The surface to be covered lies on a DUF1738 domain-containing protein from Chitinophagaceae: a largely hydrophobic patch of helices, edged by charged side chains and loops. The starting binder is a 70-residue minibinder.

Target sequence: MENQTGDTKKDVYAIVNQRIIDQLEIGTVPWLKPWTDAGLPKNLVSGKSYRGINIMLLGSMGYPDNSFLTFKQISDLKAKVKKGEKGHMVVFWSMVKNNQTQNTVESPDANSSTKKAMLRYYIVFNVSQCENIPERYLPSKERETKEIPTCEFVVENMPECPVIKHKEQKAYYSPSLDFVNMPKKKSLNSDSAYYSTLFHELVHSTGHEKRLNRQSLVKNEKFGSETYSLEELVAEIGTCYLQSLTGITSEFEQSSAYIQGWLQKLKNDKRFIFIASNQAQKAIDFMLNVKSVEEETQPQEQHL

Starting binder: MARRYTPEERRRHMAQIEKVLERMEREGGNEEKARERFEFFARIYGFTLPPGLTAEEQARELRRQIDERS

Predicted starting complex, target first:
């Protein structure tokens, strides 16, 4: 039985980043595989949704059910893991004393604290990997999702939503003028394609100073756009999360050049994907009008 | 214990509910789309909706649960 606790002797950033790199090298782009039928990953017992990079780590596994639980939770339910099944890593931030800093990095969300957060991990299993899960946790009838009403809800209820124009046959967000341009809806192959494209631009718009004031957006405006920038990855990941939430389908496969461009970025900075995932989570929290509170990372006991 | 909603948070959620109902009226009373929007609302914000409710019943139930958290 593997150790289920975090391993402070290992560089969790490097381990997680390498897992993402490995997926890209075989042609799989984890931030382009939303769980449209299952929804976002959540803990079965607590009901809490996973956030940030954990969505990507768990969502890319392709399980038919979005519920996960720890070995302890499995045992507490008098259930068990099927023979031969392997668990999956999720990460969390834990607070440490100042003098225990080796392999410690500042949490992106840490505020004015002298304590430092350490990135740790634990192991979870999908309910489909388990036997004897009590019936009260089993999903009832799976419901067919009507994608467009959910997408319309997101757009109509986004706080401080920029003006959306349809004056050009290209999609973009203008940071200086604070508007989105979209091709006319009939110009796109489907309503899902329209909303996927619109979500991408709206994620960028959350970076405007009146909203989240994201510095990667300001940098792109002042110093010219980079194809494989932090801001673009924030938009890609945020779109994936919104697609998973609203139930619209994934976009098309990406080119070898696209994959190689992101591989170069991830190989040069093991923290890049974590920063992008955190900012993407903040962007979708803003768009969904969900309270997003910066707080010190608390121990995420195998939630448990 | 879960933090209670501020008055601002409560107002935002109530406005979201009203927008769904106003849209249902503009769509000629389309119950199916309105219920889809309320069920999505419940999913994102952590509310529970009993099955079999009309859209107006869903709105009433969501308002009740919002008030409990306020």
């Amino acid at each position: 039985m593997e150790n289920q606790t975090g391993d402070t002797k290992k560089d969790v950033y490097a381990i997680v980043n390498q897992r993402i790199i490995d997926q890209l090298e075989i042609g799989t782009v984890p931030w382009l595989k939303p769980w449209t039928d299952a929804g976002l990953p959540k803990n079965l017992v607590s009901g809490k949704s996973y956030r940030g990079i954990n969505i990507m780590l768990l969502g890319s596994m392709g399980y038919p059910d979005n519920s996960f639980l720890t070995f302890k939770q499995i045992s507490d339910l008098k259930a068990k893991v099927k023979k031969g099944e392997k668990g999956h890593m999720v990460v969390f931030w834990s607070m440490v004393k100042n003098n225990q800093t080796q392999n410690t990095v500042e949490s992106p969300d840490a505020n004015s604290s002298t304590k430092k957060a350490m990135l740790r991990y634990y192991i979870v299993f999908n309910v489909s990997q388990c036997e004897n899960i009590p019936e009260r946790y089993l999903p009832s009838k799976e419901r067919e999702t009507k994608e467009i009403p959910t997408c319309e809800f997101v757009v109509e209820n986004m706080p401080e939503c920029p003006v959306i124009k349809h004056k050009e046959q290209k999609a973009y967000y203008s940071p200086s003028l604070d508007f989105v341009n979209m091709p006319k809806k009939k110009s796109l192959n489907s309503d899902s394609a329209y909303y996927s494209t619109l979500f991408h631009e709206l994620v960028h718009s959350t970076g405007h100073e009146k909203r989240l004031n994201r510095q990667s957006l300001v940098k792109n405006e002042k110093f010219g756009s980079e194809t494989y920038s932090l801001e673009e990855l924030v938009a890609e990941i945020g779109t994936c999360y919104l697609q998973s939430l609203t139930g619209i389908t994934s976009e098309f496969e990406q080119s070898s050049a696209y994959i190689q461009g992101w591989l170069q970025k991830l190989k040069n900075d093991k923290r890049f994907i974590f920063i992008a995932s955190n900012q993407a989570q903040k962007a979708i929290d803003f768009m969904l009008n969900v309270k997003s509170v910066e707080e010190e990372t608390q121990p995420q006991e195998q939630h448990l | 214990m879960a933090r209670r909603y501020t008055p601002e948070e409560r107002r935002r959620h109530m406005a979201q509910i009203e927008k769904v109902l106003e849209r249902m009226e503009r769509e000629g009373g389309n119950e199916e789309k309105a219920r889809e929007r309320f069920e999505f609302f419940a999913r994102i914000y952590g509310f529970t909706l009993p099955p079999g409710l009309t859209a107006e019943e869903q709105a009433r139930e969501l308002r009740r649960q919002i008030d409990e958290r306020s």

All structures and binding outcomes here are computed predictions, not measurements.

The binder's second helix lays F40 against target T150, F153, V154 and T246, with F41 beside F153, I44 against L288 and Y45 against V290. From the first helix, V20 meets target F153 and R23 pairs with the acidic E152 and E156. Each step swaps binder residues in the running best, initially this design.

R37Y, compared with the running best, produces equivalent predicted binding. The arginine rests on target P149 and forms a salt bridge with E152. Tyrosine keeps P149, hydrogen-bonds to E152 and reaches F153, while binder K33 picks up the salt bridge. The exchange appears even, and R37 stays.

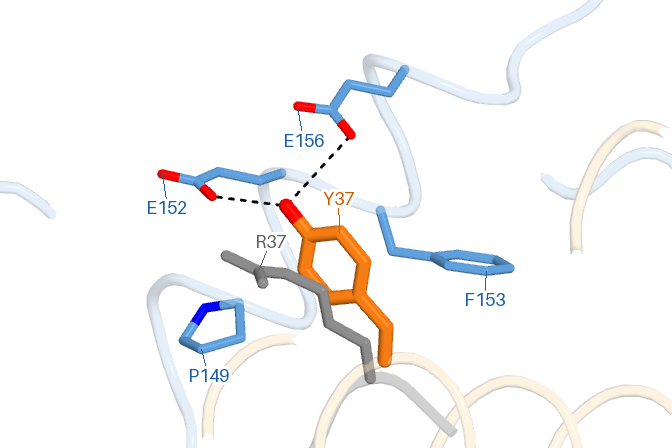
R37Y near target P149, E152 and F153, with the old side chain gray, the new one orange and target residues blue. The close-ups each come from a single predicted structure, whose polar contacts are dashed; the text follows the consensus of the predictions, so the two can differ.

E9M/R23L/E32Q/E36H unfavorably shifts predicted binding. The swaps remove the charge that binder R23 offers target E152 and E156, and replace E36, which lies against target K146. The variant has no reliable placement, so its contacts cannot identify a culprit, and it is dropped.

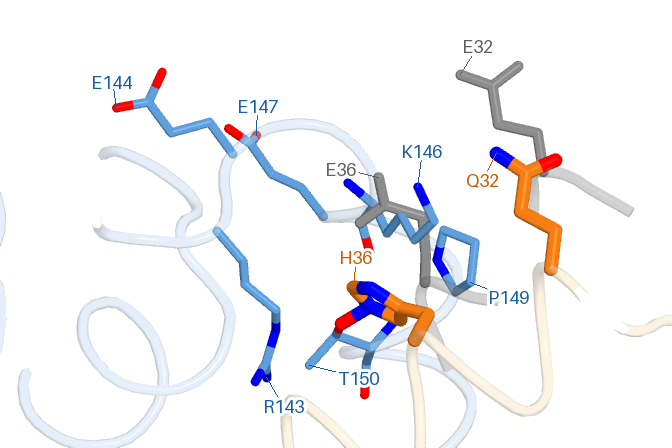
E36H and E32Q near target K146, E147 and P149.

Introduced into the binder, E9A/R12P/R23H/E32S gives a predicted affinity that is compromised. Binder R12 had hydrogen-bonded to target N289. Proline cannot do so and tends to disrupt helices, a plausible cause, but the docking is uncertain and the swaps cannot be separated. None is kept.

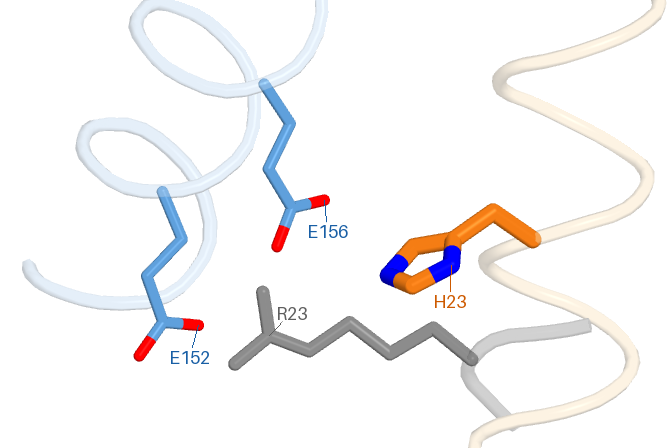
R23H near target E152 and E156, with the variant laid onto the earlier design's pose.

The modeled complex suggests that R37Q tightens binding. Glutamine gives up the salt bridge to target E152, but hydrogen-bonds to the backbone of P149 and lies against both P149 and F153. Binder K33 takes over E152, and binder E36 gains contact with target T145 and the K146 backbone. The shorter, neutral amide seems to fit this spot better than arginine or tyrosine. This becomes the running best.

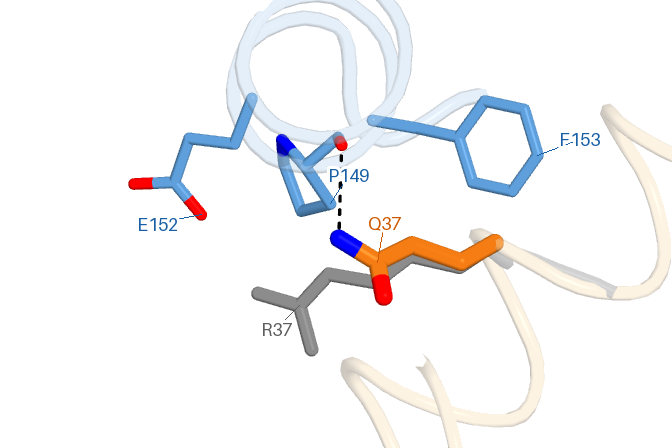
R37Q beside target P149, E152 and F153.

When E32R is introduced, predicted binding is weakened. The glutamate only grazes target K146, and arginine finds no lasting partner. Binder E36 also loses its new contacts. An acid may be preferable near that lysine, though so faint a contact explains little. E32 remains.

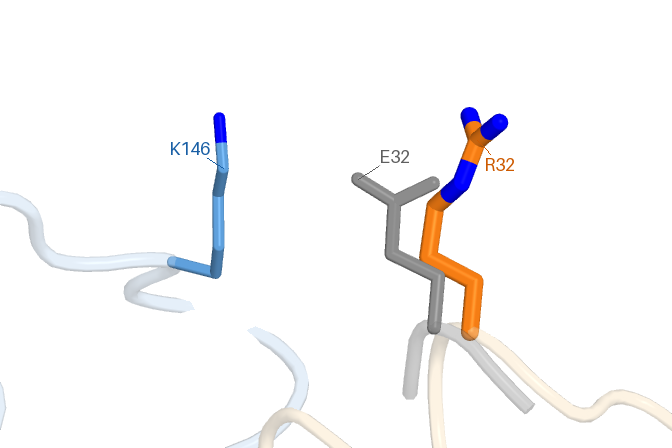
E32R near target K146.

Predicted affinity for the F41L variant goes down. Leucine still touches target F153, but the binder shifts. Salt bridges form with target K146, while those from binder R23 and K33 to E152 break. The larger aromatic ring probably helps seat the helix, and it is retained.

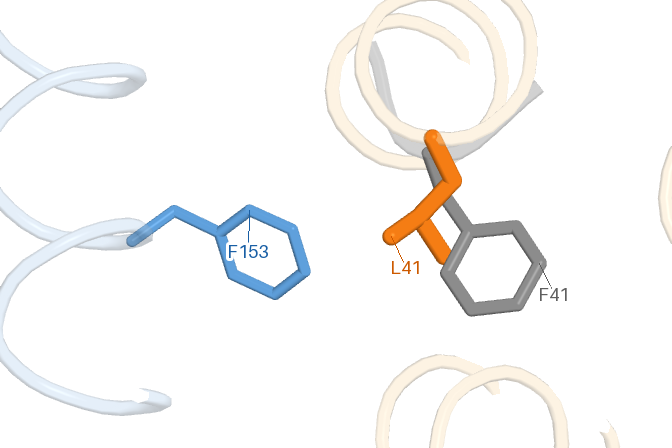
F41L beside target F153.

E36K/Q37L/E39D/F40Y produces much looser predicted binding, with no dependable docked arrangement. Lysine brings positive charge toward target K146, leucine removes the side-chain hydrogen bond to P149, and tyrosine adds a hydroxyl to a ring sitting in mostly nonpolar surroundings. Any of these could contribute, and the set is discarded.

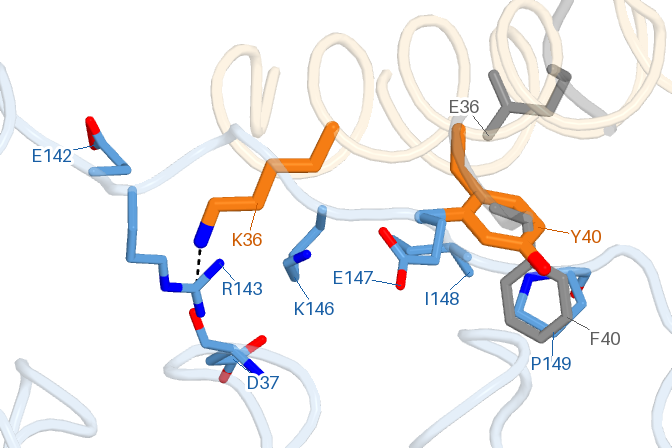
F40Y and E36K, with target residues including K146, I148 and P149.

E32R/E36I/Q37R/E39R leaves predicted binding about where it was. Binder R32, R37 and R39 form salt bridges with target E147, E152 and E142 respectively, and I36 rests against E147 and P149. However, the backbone hydrogen bonds from positions 36 and 37 disappear. Extra charge pairs need not add up to a gain, and the running best stands.

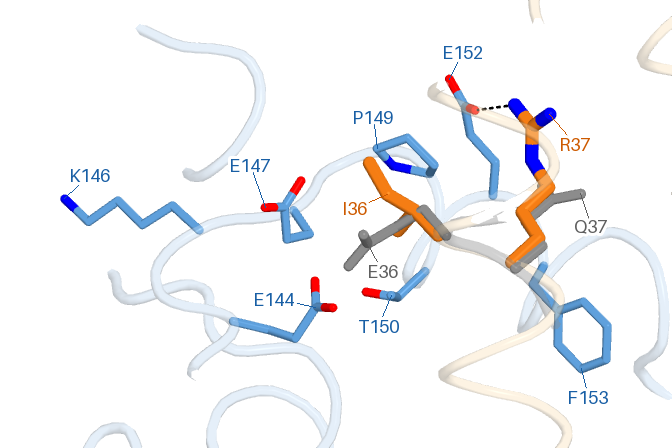
E36I and Q37R near target E147, P149, E152 and F153.

R64K gives a predicted affinity that is conserved. This position is on the binder's third helix, where neither side chain holds on to the target. Binder E36 loses the same contacts as with E32R, here at no evident cost, so that loss is a poor explanation for the earlier decline. R64 stays.

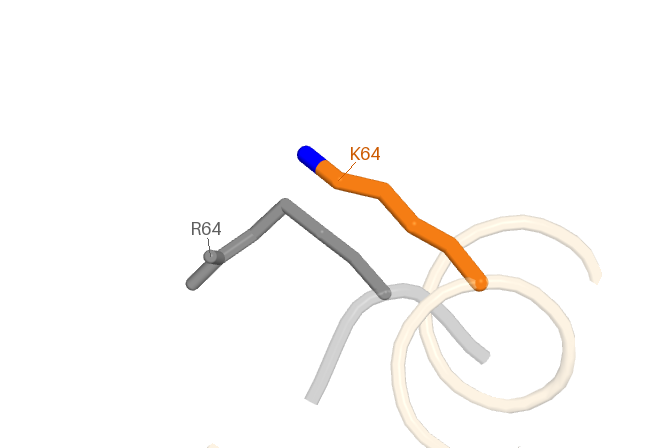
R64K, with no target residue close enough to draw.

The model suggests that E36I tightens binding. The glutamate touches target T145, K146 and P149 and hydrogen-bonds to the K146 backbone. Isoleucine keeps only the packing against K146 and P149, while binder R12 and Q16 regain contact with target N289 and N157. A proline ring and a lysine's hydrocarbon stem plausibly suit a nonpolar neighbor, which costs less to strip of water. I36 joins Q37 in the running best.

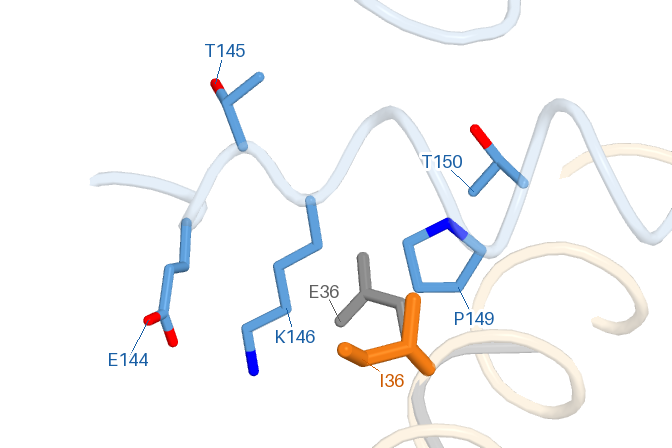
E36I beside target T145, K146 and P149.

When R12L/R23N/Q37L/R43L is introduced, predicted binding is essentially unchanged. The replaced side chains give up hydrogen bonds to target N289 and to the P149 and L245 backbones, along with the salt bridges to E152 and E156. L12 still touches N289, L37 still covers P149 and F153, and binder Q16 gains a hydrogen bond to N157. The lost polar links thus look dispensable in this combination, but it is not adopted.

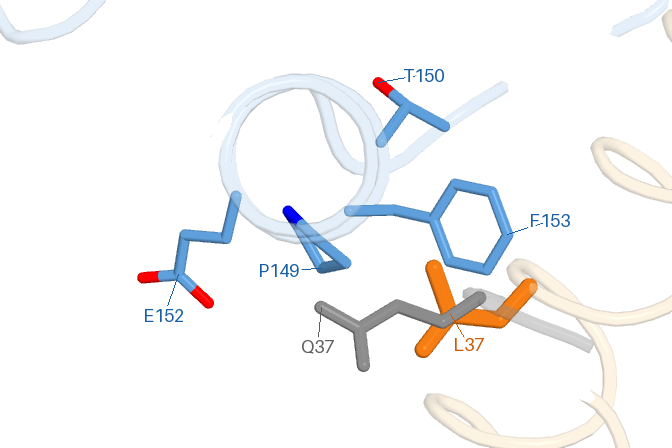
Q37L beside target P149, T150 and F153.

Predicted affinity for the E32I variant goes down. The passing contact with target K146 vanishes, and nothing else changes at the interface. Both single swaps here remove a negative charge, which hints at a longer-range attraction, although the contacts do not establish it. E32 is kept.

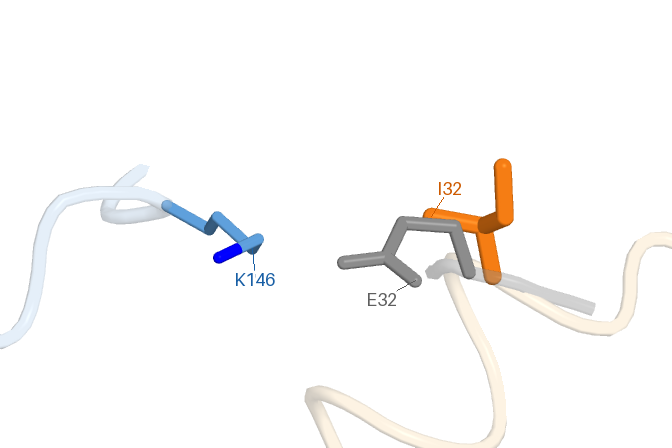
E32I near target K146.

E9D/H13L/M24F/Y45H produces tighter predicted binding. Binder D9 forms a salt bridge with target K291, which E9 only brushed. H45 stays against V290 but loses the tyrosine's hydrogen bond to the L288 backbone, while binder F40 gains L288 and I44 gains L288 and V290. L13 and F24 make no lasting target contact, so any effect of theirs is presumably through the binder's fold. No swap can be credited alone, and all four are carried forward.

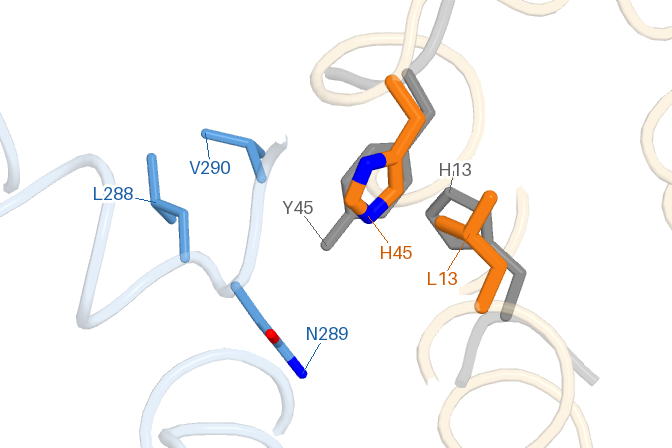
Y45H and H13L near target L288, N289 and V290.

R23Q leaves predicted binding roughly where it was. The salt bridges to target E152 and E156 give way to a glancing touch on E152. These pairs seem to add little, perhaps because water competes for them, which also makes position 23 a doubtful culprit in the earlier declines. R23 stays.

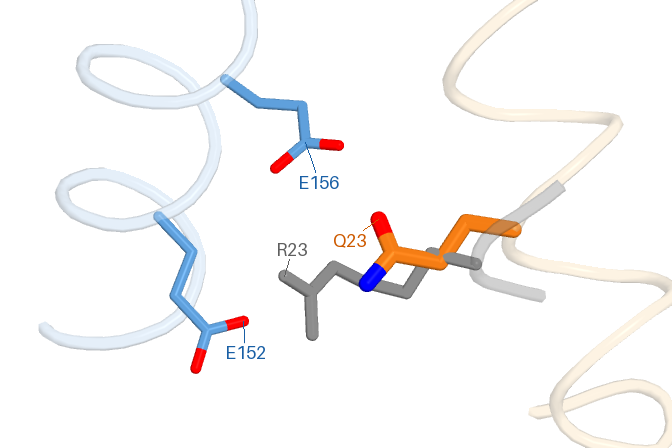
R23Q near target E152 and E156.

F41R gives a predicted affinity that is severely compromised. The phenylalanine lay against target F153, and with arginine the binder finds no trustworthy placement. Together with F41L, this suggests that a smaller hydrophobe serves less well here and a positive charge far less well. The swap is rejected.

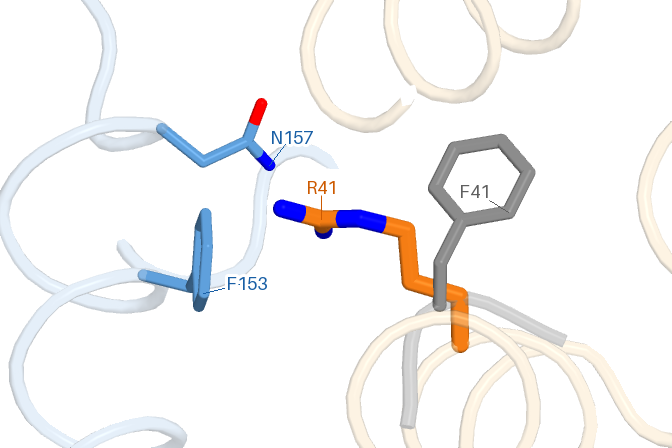
F41R near target F153 and N157.

The best design overall carries E9D/H13L/M24F/E36I/R37Q/Y45H. It is predicted to bind far better than the start, and its interface is modeled with confidence.

Final binder: MARRYTPEDRRRLMAQIEKVLERFEREGGNEEKARIQFEFFARIHGFTLPPGLTAEEQARELRRQIDERS

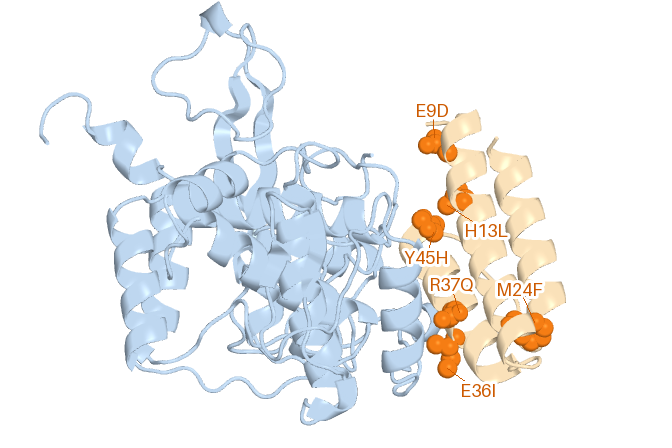
The final complex, with the target pale blue, the binder pale orange and side chains that differ from the start as orange spheres.

The predictions favor a hydrophobic center built around target F153. Binder position 41 wants phenylalanine, flanked by V20 and by F40, which with I44 extends the cover to target L288 and V290. The latter three binder positions were never varied alone, so their case rests on contacts. Near target P149, the preferences are for a neutral amide that reaches the backbone from position 37 and a branched hydrophobe at 36. At the edges, glutamate is favored at 32, and D9 and H45 are supported only together with L13 and F24. Position 23 can do without its charge. Avoid leucine and especially arginine at 41, avoid swapping E32 alone for a basic or nonpolar residue, and do not count on added salt bridges at the rim to raise predicted affinity.